# Side-chain substitutions in a minibinder against a lipocalin-like protein

The target was a lipocalin-like domain-containing protein from Flavobacteriaceae.

Target sequence: MKKQKYILIAVLAMLGSLVQSCSSDDDSGAPASDTYIRFTIDGTDYDFGNIITAESLSITFNGNNGETIQDVGDTRISIYLPLDIVVGNHNIEGGAFGGDYKVSFTSEPMGFDFDFAHDGSINVTSVTEDYVEGTFTATIMSESEETITLVDGEFKAMPIE

Starting binder sequence: SKRELINILMNIMNNLEPLKYGFREIRKETKSKKIKELAELGIEIASIMYDIAQEALIEVLSQ

Co-folded model of the target and the binder:
Amino acid sequence: MKKQKYILIAVLAMLGSLVQSCSSDDDSGAPASDTYIRFTIDGTDYDFGNIITAESLSITFNGNNGETIQDVGDTRISIYLPLDIVVGNHNIEGGAFGGDYKVSFTSEPMGFDFDFAHDGSINVTSVTEDYVEGTFTATIMSESEETITLVDGEFKAMPIE
Amino acid sequence: SKRELINILMNIMNNLEPLKYGFREIRKETKSKKIKELAELGIEIASIMYDIAQEALIEVLSQ
Repeated sequence: MKKQKYILIAVLAMLGSLVQSCSSDDDSGAPASDTYIRFTIDGTDYDFGNIITAESLSITFNGNNGETIQDVGDTRISIYLPLDIVVGNHNIEGGAFGGDYKVSFTSEPMGFDFDFAHDGSINVTSVTEDYVEGTFTATIMSESEETITLVDGEFKAMPIE
Repeated sequence: SKRELINILMNIMNNLEPLKYGFREIRKETKSKKIKELAELGIEIASIMYDIAQEALIEVLSQ
């Protein structure tokens, strides 16, 4: 039992059509709506917005292809970084358990279900008070041994305070 | 608070991803029918727990 949750101030993710979340008054700083995870698979472009940042044993950036808050879609991605974010290029190794830099991917249409990349890289290009930006590539094998490569990956997400 | 709930729920979901991945690796590596059956159950339970956390997250985000 080595999982622990630390006290963390979560960054609120807001959907434009659900403006009632602005009644919280917590989000007076950087706009959450300017966040994304983008990538290309076999010539098809994906552009996920409204990225949710979380922190526990790692920092994660989480996106999906849903169009509303009630419809999270059928495709999602999570980018895992260590708590101390370091600018630079970092290898993805060994799936879920091989290293601190990870990409997980789920897509019902493509047959991927909580699959972790076994190869690729995450390049953190900028860390500011308002955002973390970077690029990535990820090669992921499904349980049926189908392989995809996420190319031209880009992300911009809010940091944890 | 709302921010704390979002963080907790997203972390639950993120922790279930490698857990489900691990049970699939066990299923792949073992020759034991018994262990395969236990791994299948672990995969199913992790999926249910993920869906529960996600439904709760959607509710929190809708407030």

None of these binders was made or assayed, so every structure and binding effect described here is a prediction.

## Round 1

Lys2Ser, Met10Asn, Arg27Ser and Ile58Leu together were predicted to be strongly deleterious. The variant could not be placed reliably on the target, so only the old contacts offered clues. In the binder's first helix, Met10 had rested against target Ile52, Ala54 and Asn62, and Arg27 had formed a salt bridge with target Glu143. In the second helix, Ile58 had touched target Gln70 and Val72. Shortening residues 10 and 27 may have removed both packing and charge pairing. The starting design remained the running best.

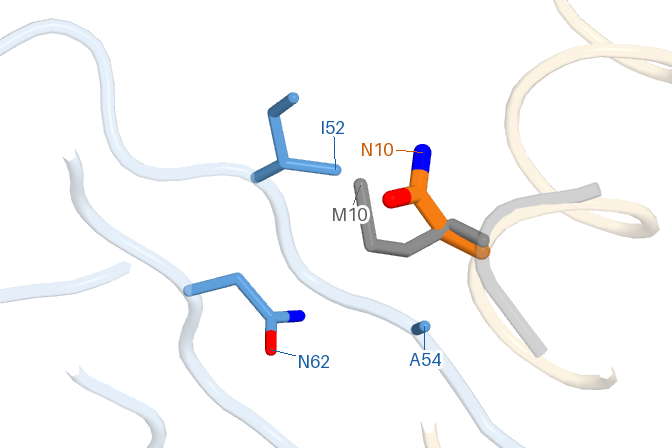
Met10Asn beside target Ile52, Ala54 and Asn62, with the old side chain in gray, the new one in orange and target residues in blue. In every panel, a dashed line is a polar contact in that particular model; the text follows the consensus of the predictions, so the two can differ.

## Round 2

The combination of Arg3Gln, Leu38Ile and Ile58Phe was computed to be unfavorable. Binder positions 3 and 38 had no stable target contact before or after. Phe58 met target Gln70 and Val72 as isoleucine had, but the binder shifted, possibly to accommodate the larger ring. The variant was set aside.

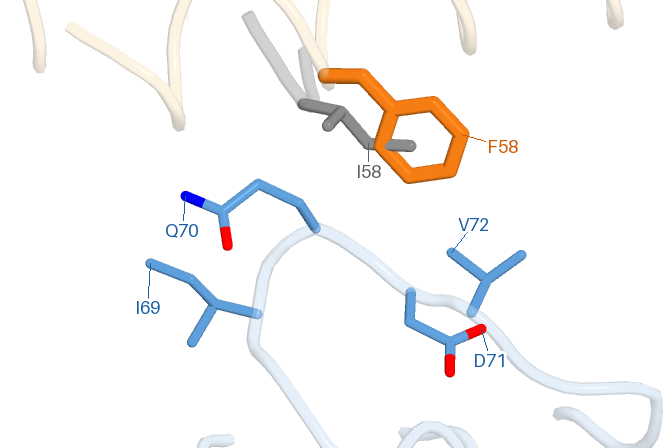
Ile58Phe with target Ile69, Gln70, Asp71 and Val72.

## Round 3

Lys2Thr, Glu4Arg, Lys20Arg and Leu61Val were predicted to be deleterious as a set. Binder Arg20 kept lysine's salt bridge to target Asp113 and its packing against Phe114, and added a hydrogen bond to the Asp113 backbone. Binder Val61 still reached target Ile69. However, the binder moved, separating its Pro18 from target Phe97 and its Arg24 from target Glu143. These losses may have outweighed the new bond, and the running best was unchanged.

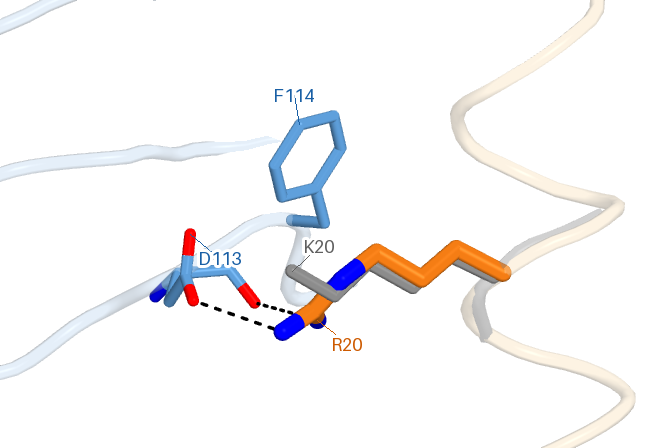
Lys20Arg with target Asp113 and Phe114, the old binder overlaid on the new pose.

## Round 4

Met10Gln, Pro18Glu and Ile45Thr were computed to be favorable. Binder Gln10 preserved methionine's packing while its amide added a hydrogen bond to target Asn62. Binder Pro18 had lain against target Phe97 and Phe116, whereas Glu18 lay against Tyr80 and Phe116 and formed a salt bridge with Lys102. Glutamate can pack with its methylene groups while presenting a charged tip, and it suits a helix better than proline. Thr45 had no lasting target contact.

Elsewhere, binder Asn14 gained a hydrogen bond to target Ser78, binder Arg3 reached target Glu161, and binder Asn11 lost its bond to target Ser56. No single substitution could be credited, and all three entered the running best.

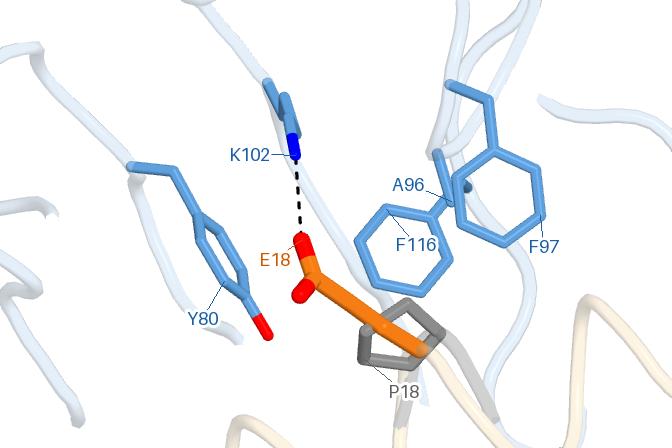
Pro18Glu among target Tyr80, Ala96, Phe97, Lys102 and Phe116.

## Round 5

Pairing Arg3Met with Glu18Asp gave a change computed to be unfavorable. Binder Asp18 retained the salt bridge to target Lys102 but, being a methylene shorter, lost the packing against Tyr80 and Phe116. Binder Met3 also gave up the contact with target Glu161. Either loss could have mattered, and neither substitution was kept.

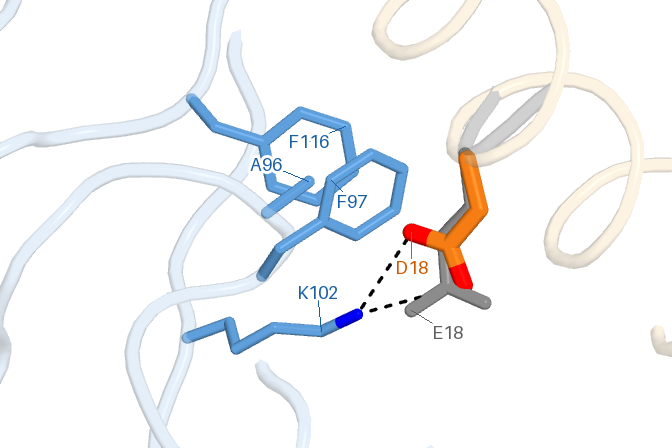
Glu18Asp with target Ala96, Phe97, Lys102 and Phe116, the old binder overlaid on the new pose.

## Round 6

A strongly deleterious effect was predicted for Asn11Thr, Glu17Lys, Arg27Gly and Ser62Asn. Binder Glu17 had hydrogen-bonded to target Tyr80 and Ser104. Lys17 bonded to target Ser78 instead, still packing against Phe114 and Phe116 but bringing a positive charge near Arg76. Binder Tyr50 lost its hold on that arginine.

The other substitutions removed the binder's hydrogen bond from position 11 to the target Glu55 backbone, its salt bridge from 27 to Glu143, and its hydrogen bond from 62 to Gln70. The damage was probably shared, and the variant was dropped.

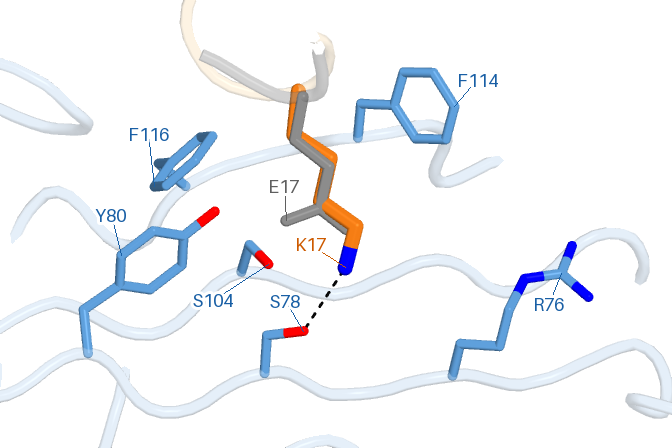
Glu17Lys among target Arg76, Ser78, Tyr80, Ser104, Phe114 and Phe116.

## Round 7

Ile6Leu, Gln10Val and Glu18Leu were computed to be unfavorable. Binder Leu6 lost a faint contact with target Ile52, and the short Val10 reached only target Ala54. Binder Leu18 packed against target Ala96, Lys102 and Phe116 but could not form a salt bridge. Binder Asn11 regained its bond to target Ser56, while binder Asn14 lost its bond to Ser78. Nonpolar surface alone seemed a poor replacement for long side chains with polar tips, so the running best stood.

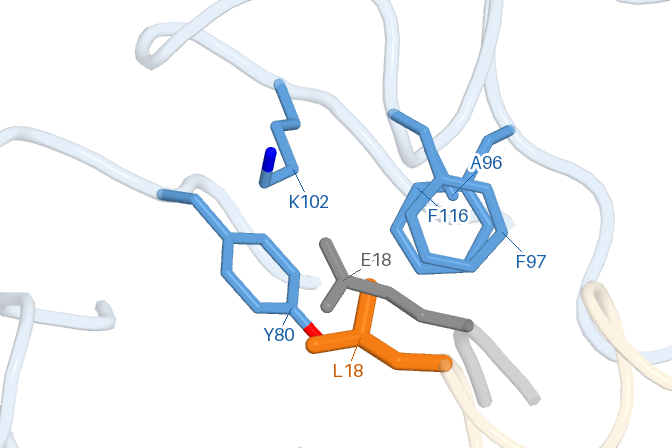
Glu18Leu with target Tyr80, Ala96, Phe97, Lys102 and Phe116.

## Round 8

For Asn14Leu with Leu61Ala, the prediction was strongly deleterious. No dependable binding arrangement emerged. Binder Asn14 had hydrogen-bonded to target Thr60, Asn62 and Ser78, and through its backbone to Tyr80. Leucine is similar in size but cannot make those side-chain bonds, so it may have left polar groups buried without partners. Alanine at binder position 61 probably also fell short of target Ile69. Both were discarded.

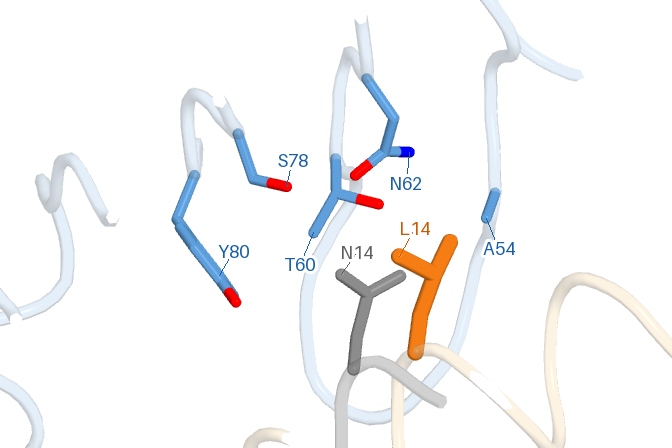
Asn14Leu with target Ala54, Thr60, Asn62, Ser78 and Tyr80.

## Round 9

Glu18Asp and Arg24Glu were computed to be highly unfavorable. Binder Arg24 had formed a salt bridge with target Asp115 and hydrogen bonds to the backbone of Asp113 and Phe114. Glu24 lost these and placed a negative charge near target Asp115 and Glu143. Binder Asp18 again paired with target Lys102, but exchanged packing on Tyr80 and Phe116 for Phe97. Glu18Asp had accompanied a smaller setback in round 5, so repulsion at position 24 plausibly added to the cost. Neither was retained.

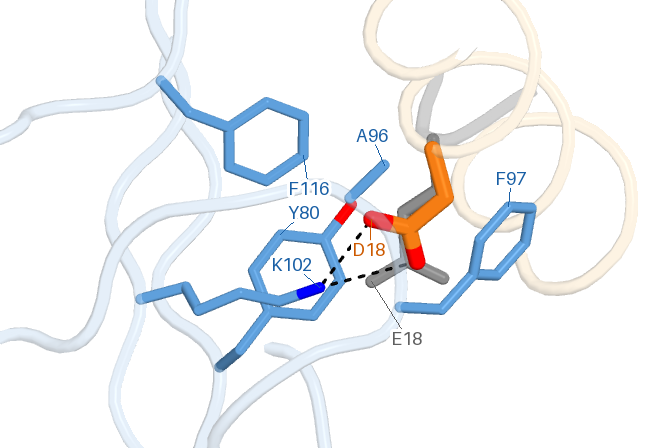
Glu18Asp beside target Tyr80, Ala96, Phe97, Lys102 and Phe116.

## Round 10

Arg24Lys and Met49Leu were predicted to be beneficial. Binder Lys24 kept the salt bridge to target Asp115, the backbone bond to Asp113 and the packing against Glu143, giving up only the backbone bond to Phe114. Positive charge therefore seemed more important here than arginine's extra bonding capacity. Binder position 49, in the second helix, had no persistent target contact with either residue. The contacts did not explain the gain, but both substitutions joined the running best.

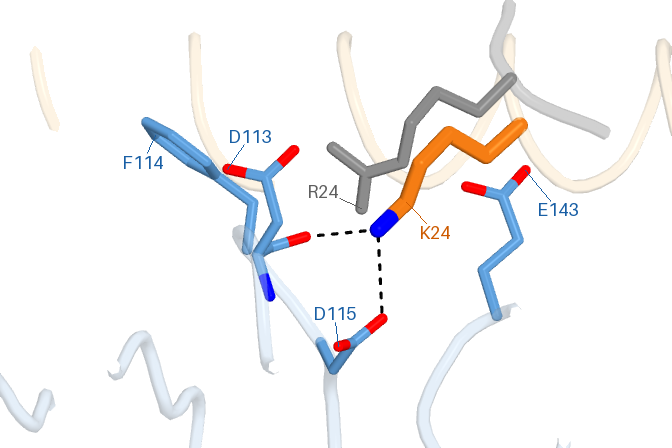
Arg24Lys with target Asp113, Phe114, Asp115 and Glu143.

## Round 11

Together, Gln10Arg, Gly22Met, Tyr50Thr and Ser62Asn were computed to be severely unfavorable. The binder's position on the target became uncertain. Binder Arg10 may have crowded the site that glutamine filled, and Met22 added bulk where glycine had just grazed target Phe97. Threonine at binder position 50 was probably too short to replace tyrosine against target Arg76 and Phe114. The running best was unchanged.

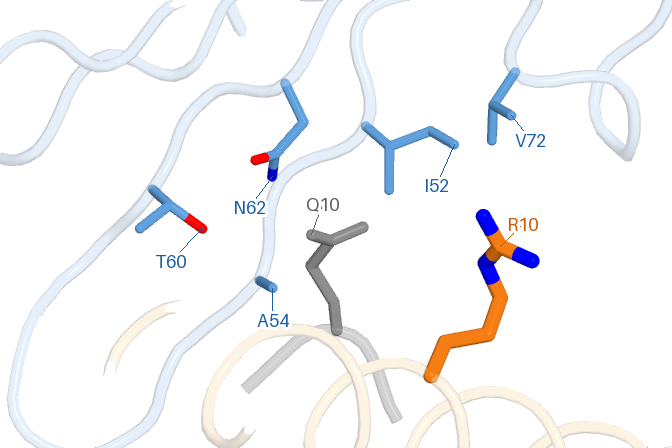
Gln10Arg with target Ile52, Ala54, Thr60, Asn62 and Val72.

## Round 12

Glu4Arg, Ile12Met and Asn15His were predicted to be about neutral. Binder positions 4 and 12 made no regular target contact. Binder His15 gained a hydrogen bond to target Ser56, and binder Asn11 gained packing against Glu55 and Ser56 and a bond to the latter. The added contacts brought no clear advantage, and the set was not adopted.

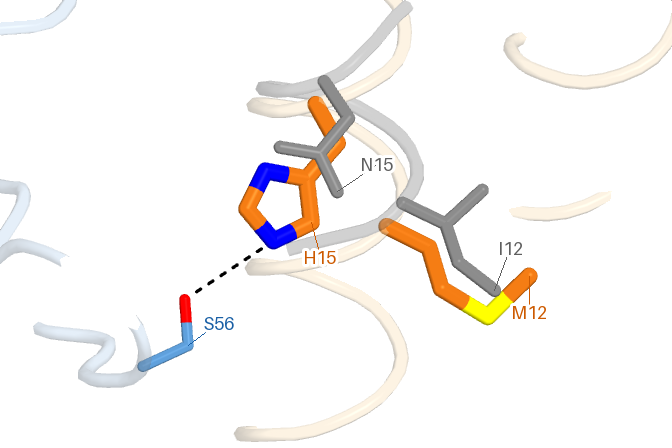
Asn15His and Ile12Met, shown with target Ser56.

## Round 13

The outcome predicted for Gly22Ser, Tyr50Glu and Ile58Trp was strongly deleterious. Binder Ser22 only brushed target Phe97, as glycine had. Binder Glu50 formed a salt bridge with target Arg76 and still touched Phe114, while Trp58 traded packing against target Ile69 for a hydrogen bond to its backbone.

Meanwhile, binder Glu18 moved from target Tyr80 toward Phe97, and binder Ser62 lost its bond to target Gln70. The new polar contacts, including a salt bridge from binder Arg3 to target Glu161, apparently could not offset losing tyrosine's ring or fitting in tryptophan. The variant was rejected.

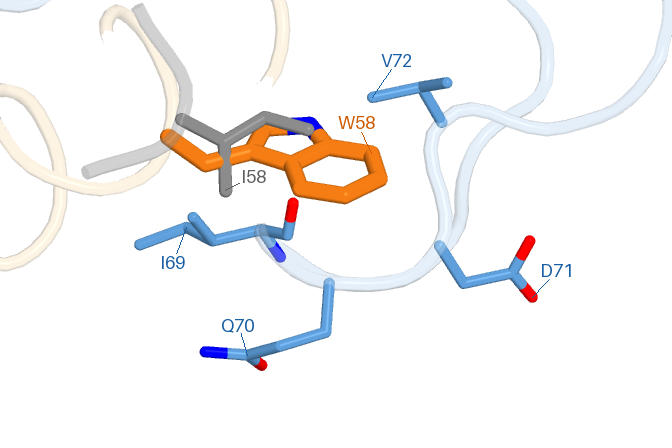
Ile58Trp with target Ile69, Gln70, Asp71 and Val72.

## Round 14

Glu4Arg with Ile12Met was predicted to be essentially neutral. Neither binder position engaged the target consistently, before or after, which fitted their tolerance of change. The running best stayed as it was.

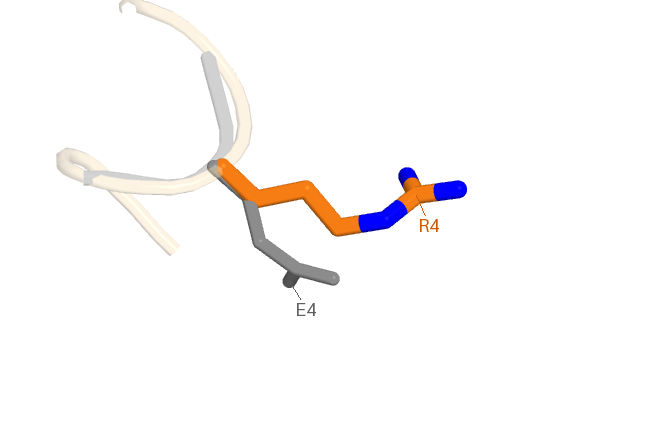
Glu4Arg, with no target residue near enough to be drawn.

## Round 15

Ile12Met and Asn15His were computed to make little difference. Binder His15 again bonded to target Ser56, and binder Asn11 packed against Glu55 and Ser56. A polar contact that merely replaces bonds to water often gains little, which may have applied here. The pair was not carried forward.

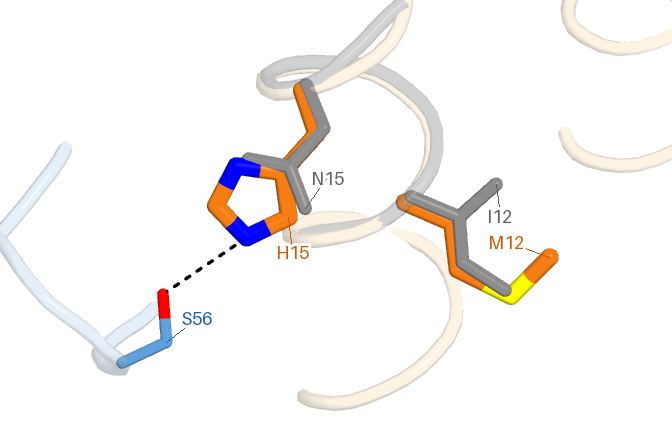
Asn15His and Ile12Met in a close-up that includes target Ser56.

## Round 16

Glu4Arg, Asn11Ala, Ile12Met and Ile43Ala were computed to be favorable. Binder Ala11 gave up asparagine's hydrogen bond to the target Glu55 backbone and only skimmed Ala54 and Ser56. The other substituted positions had no stable target contact. Since Glu4Arg with Ile12Met had been neutral, the gain probably involved one or both alanines. The contacts did not account for it, although alanine's preference for helices might have helped. This variant became the running best.

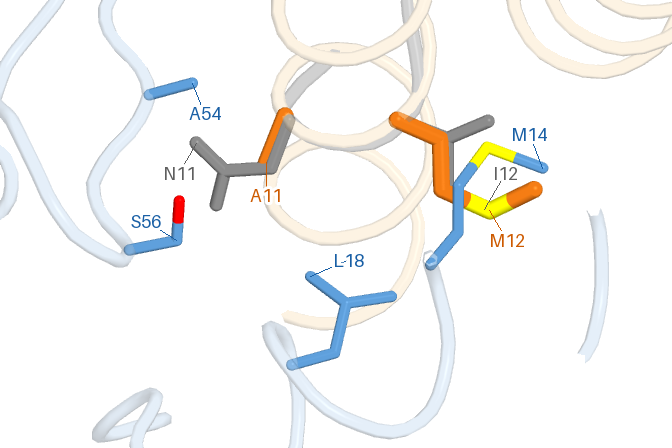
Asn11Ala and Ile12Met with target Met14, Leu18, Ala54 and Ser56, the old binder overlaid on the new pose.

## The final design and what the target favors

The round 16 design was the best overall, combining the substitutions from rounds 4, 10 and 16. It was predicted to bind far better than the start, with a confidently modelled interface.

Final binder sequence: SKRRLINILQAMMNNLEELKYGFKEIRKETKSKKIKELAELGAETASILYDIAQEALIEVLSQ

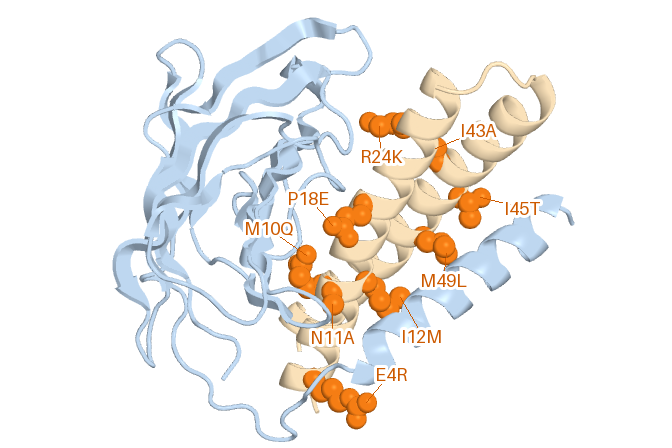
The final complex, with the target in pale blue, the binder in pale orange and side chains that differ from the start as orange spheres.

Because substitutions came in groups, the preferences at individual positions remained inferences. The first helix carried most of the interface. There the predictions favored binder Gln10 and Asn14, whose amides bonded to target Asn62 and, for Asn14, to Thr60 and Ser78. They favored glutamates at binder positions 17 and 18, long enough to pack against the target's aromatic rings and pair with Arg76 and Lys102, respectively. Binder Tyr21 covered target Gly95, Ala96, Phe97 and Phe116, and binder Asn7 bonded to the target Glu55 backbone, though neither was varied. Positive side chains at binder positions 20, 24 and 27 matched target Asp113, Asp115 and Glu143.

In the second helix, the predictions favored binder Tyr50 against target Arg76 and Phe114, aliphatic Ile58 and Leu61 along the target's Ile69 to Val72 loop, and Ser62 bonded to target Gln70. They disfavored designs that reversed the charge at binder position 17 or 24, shortened residue 10, 18 or 27, put leucine at 14, removed the ring at 50 or placed an aromatic at 58. Overall, they favored side chains that combined packing with a matching polar tip, while an extra hydrogen bond alone did not reliably help.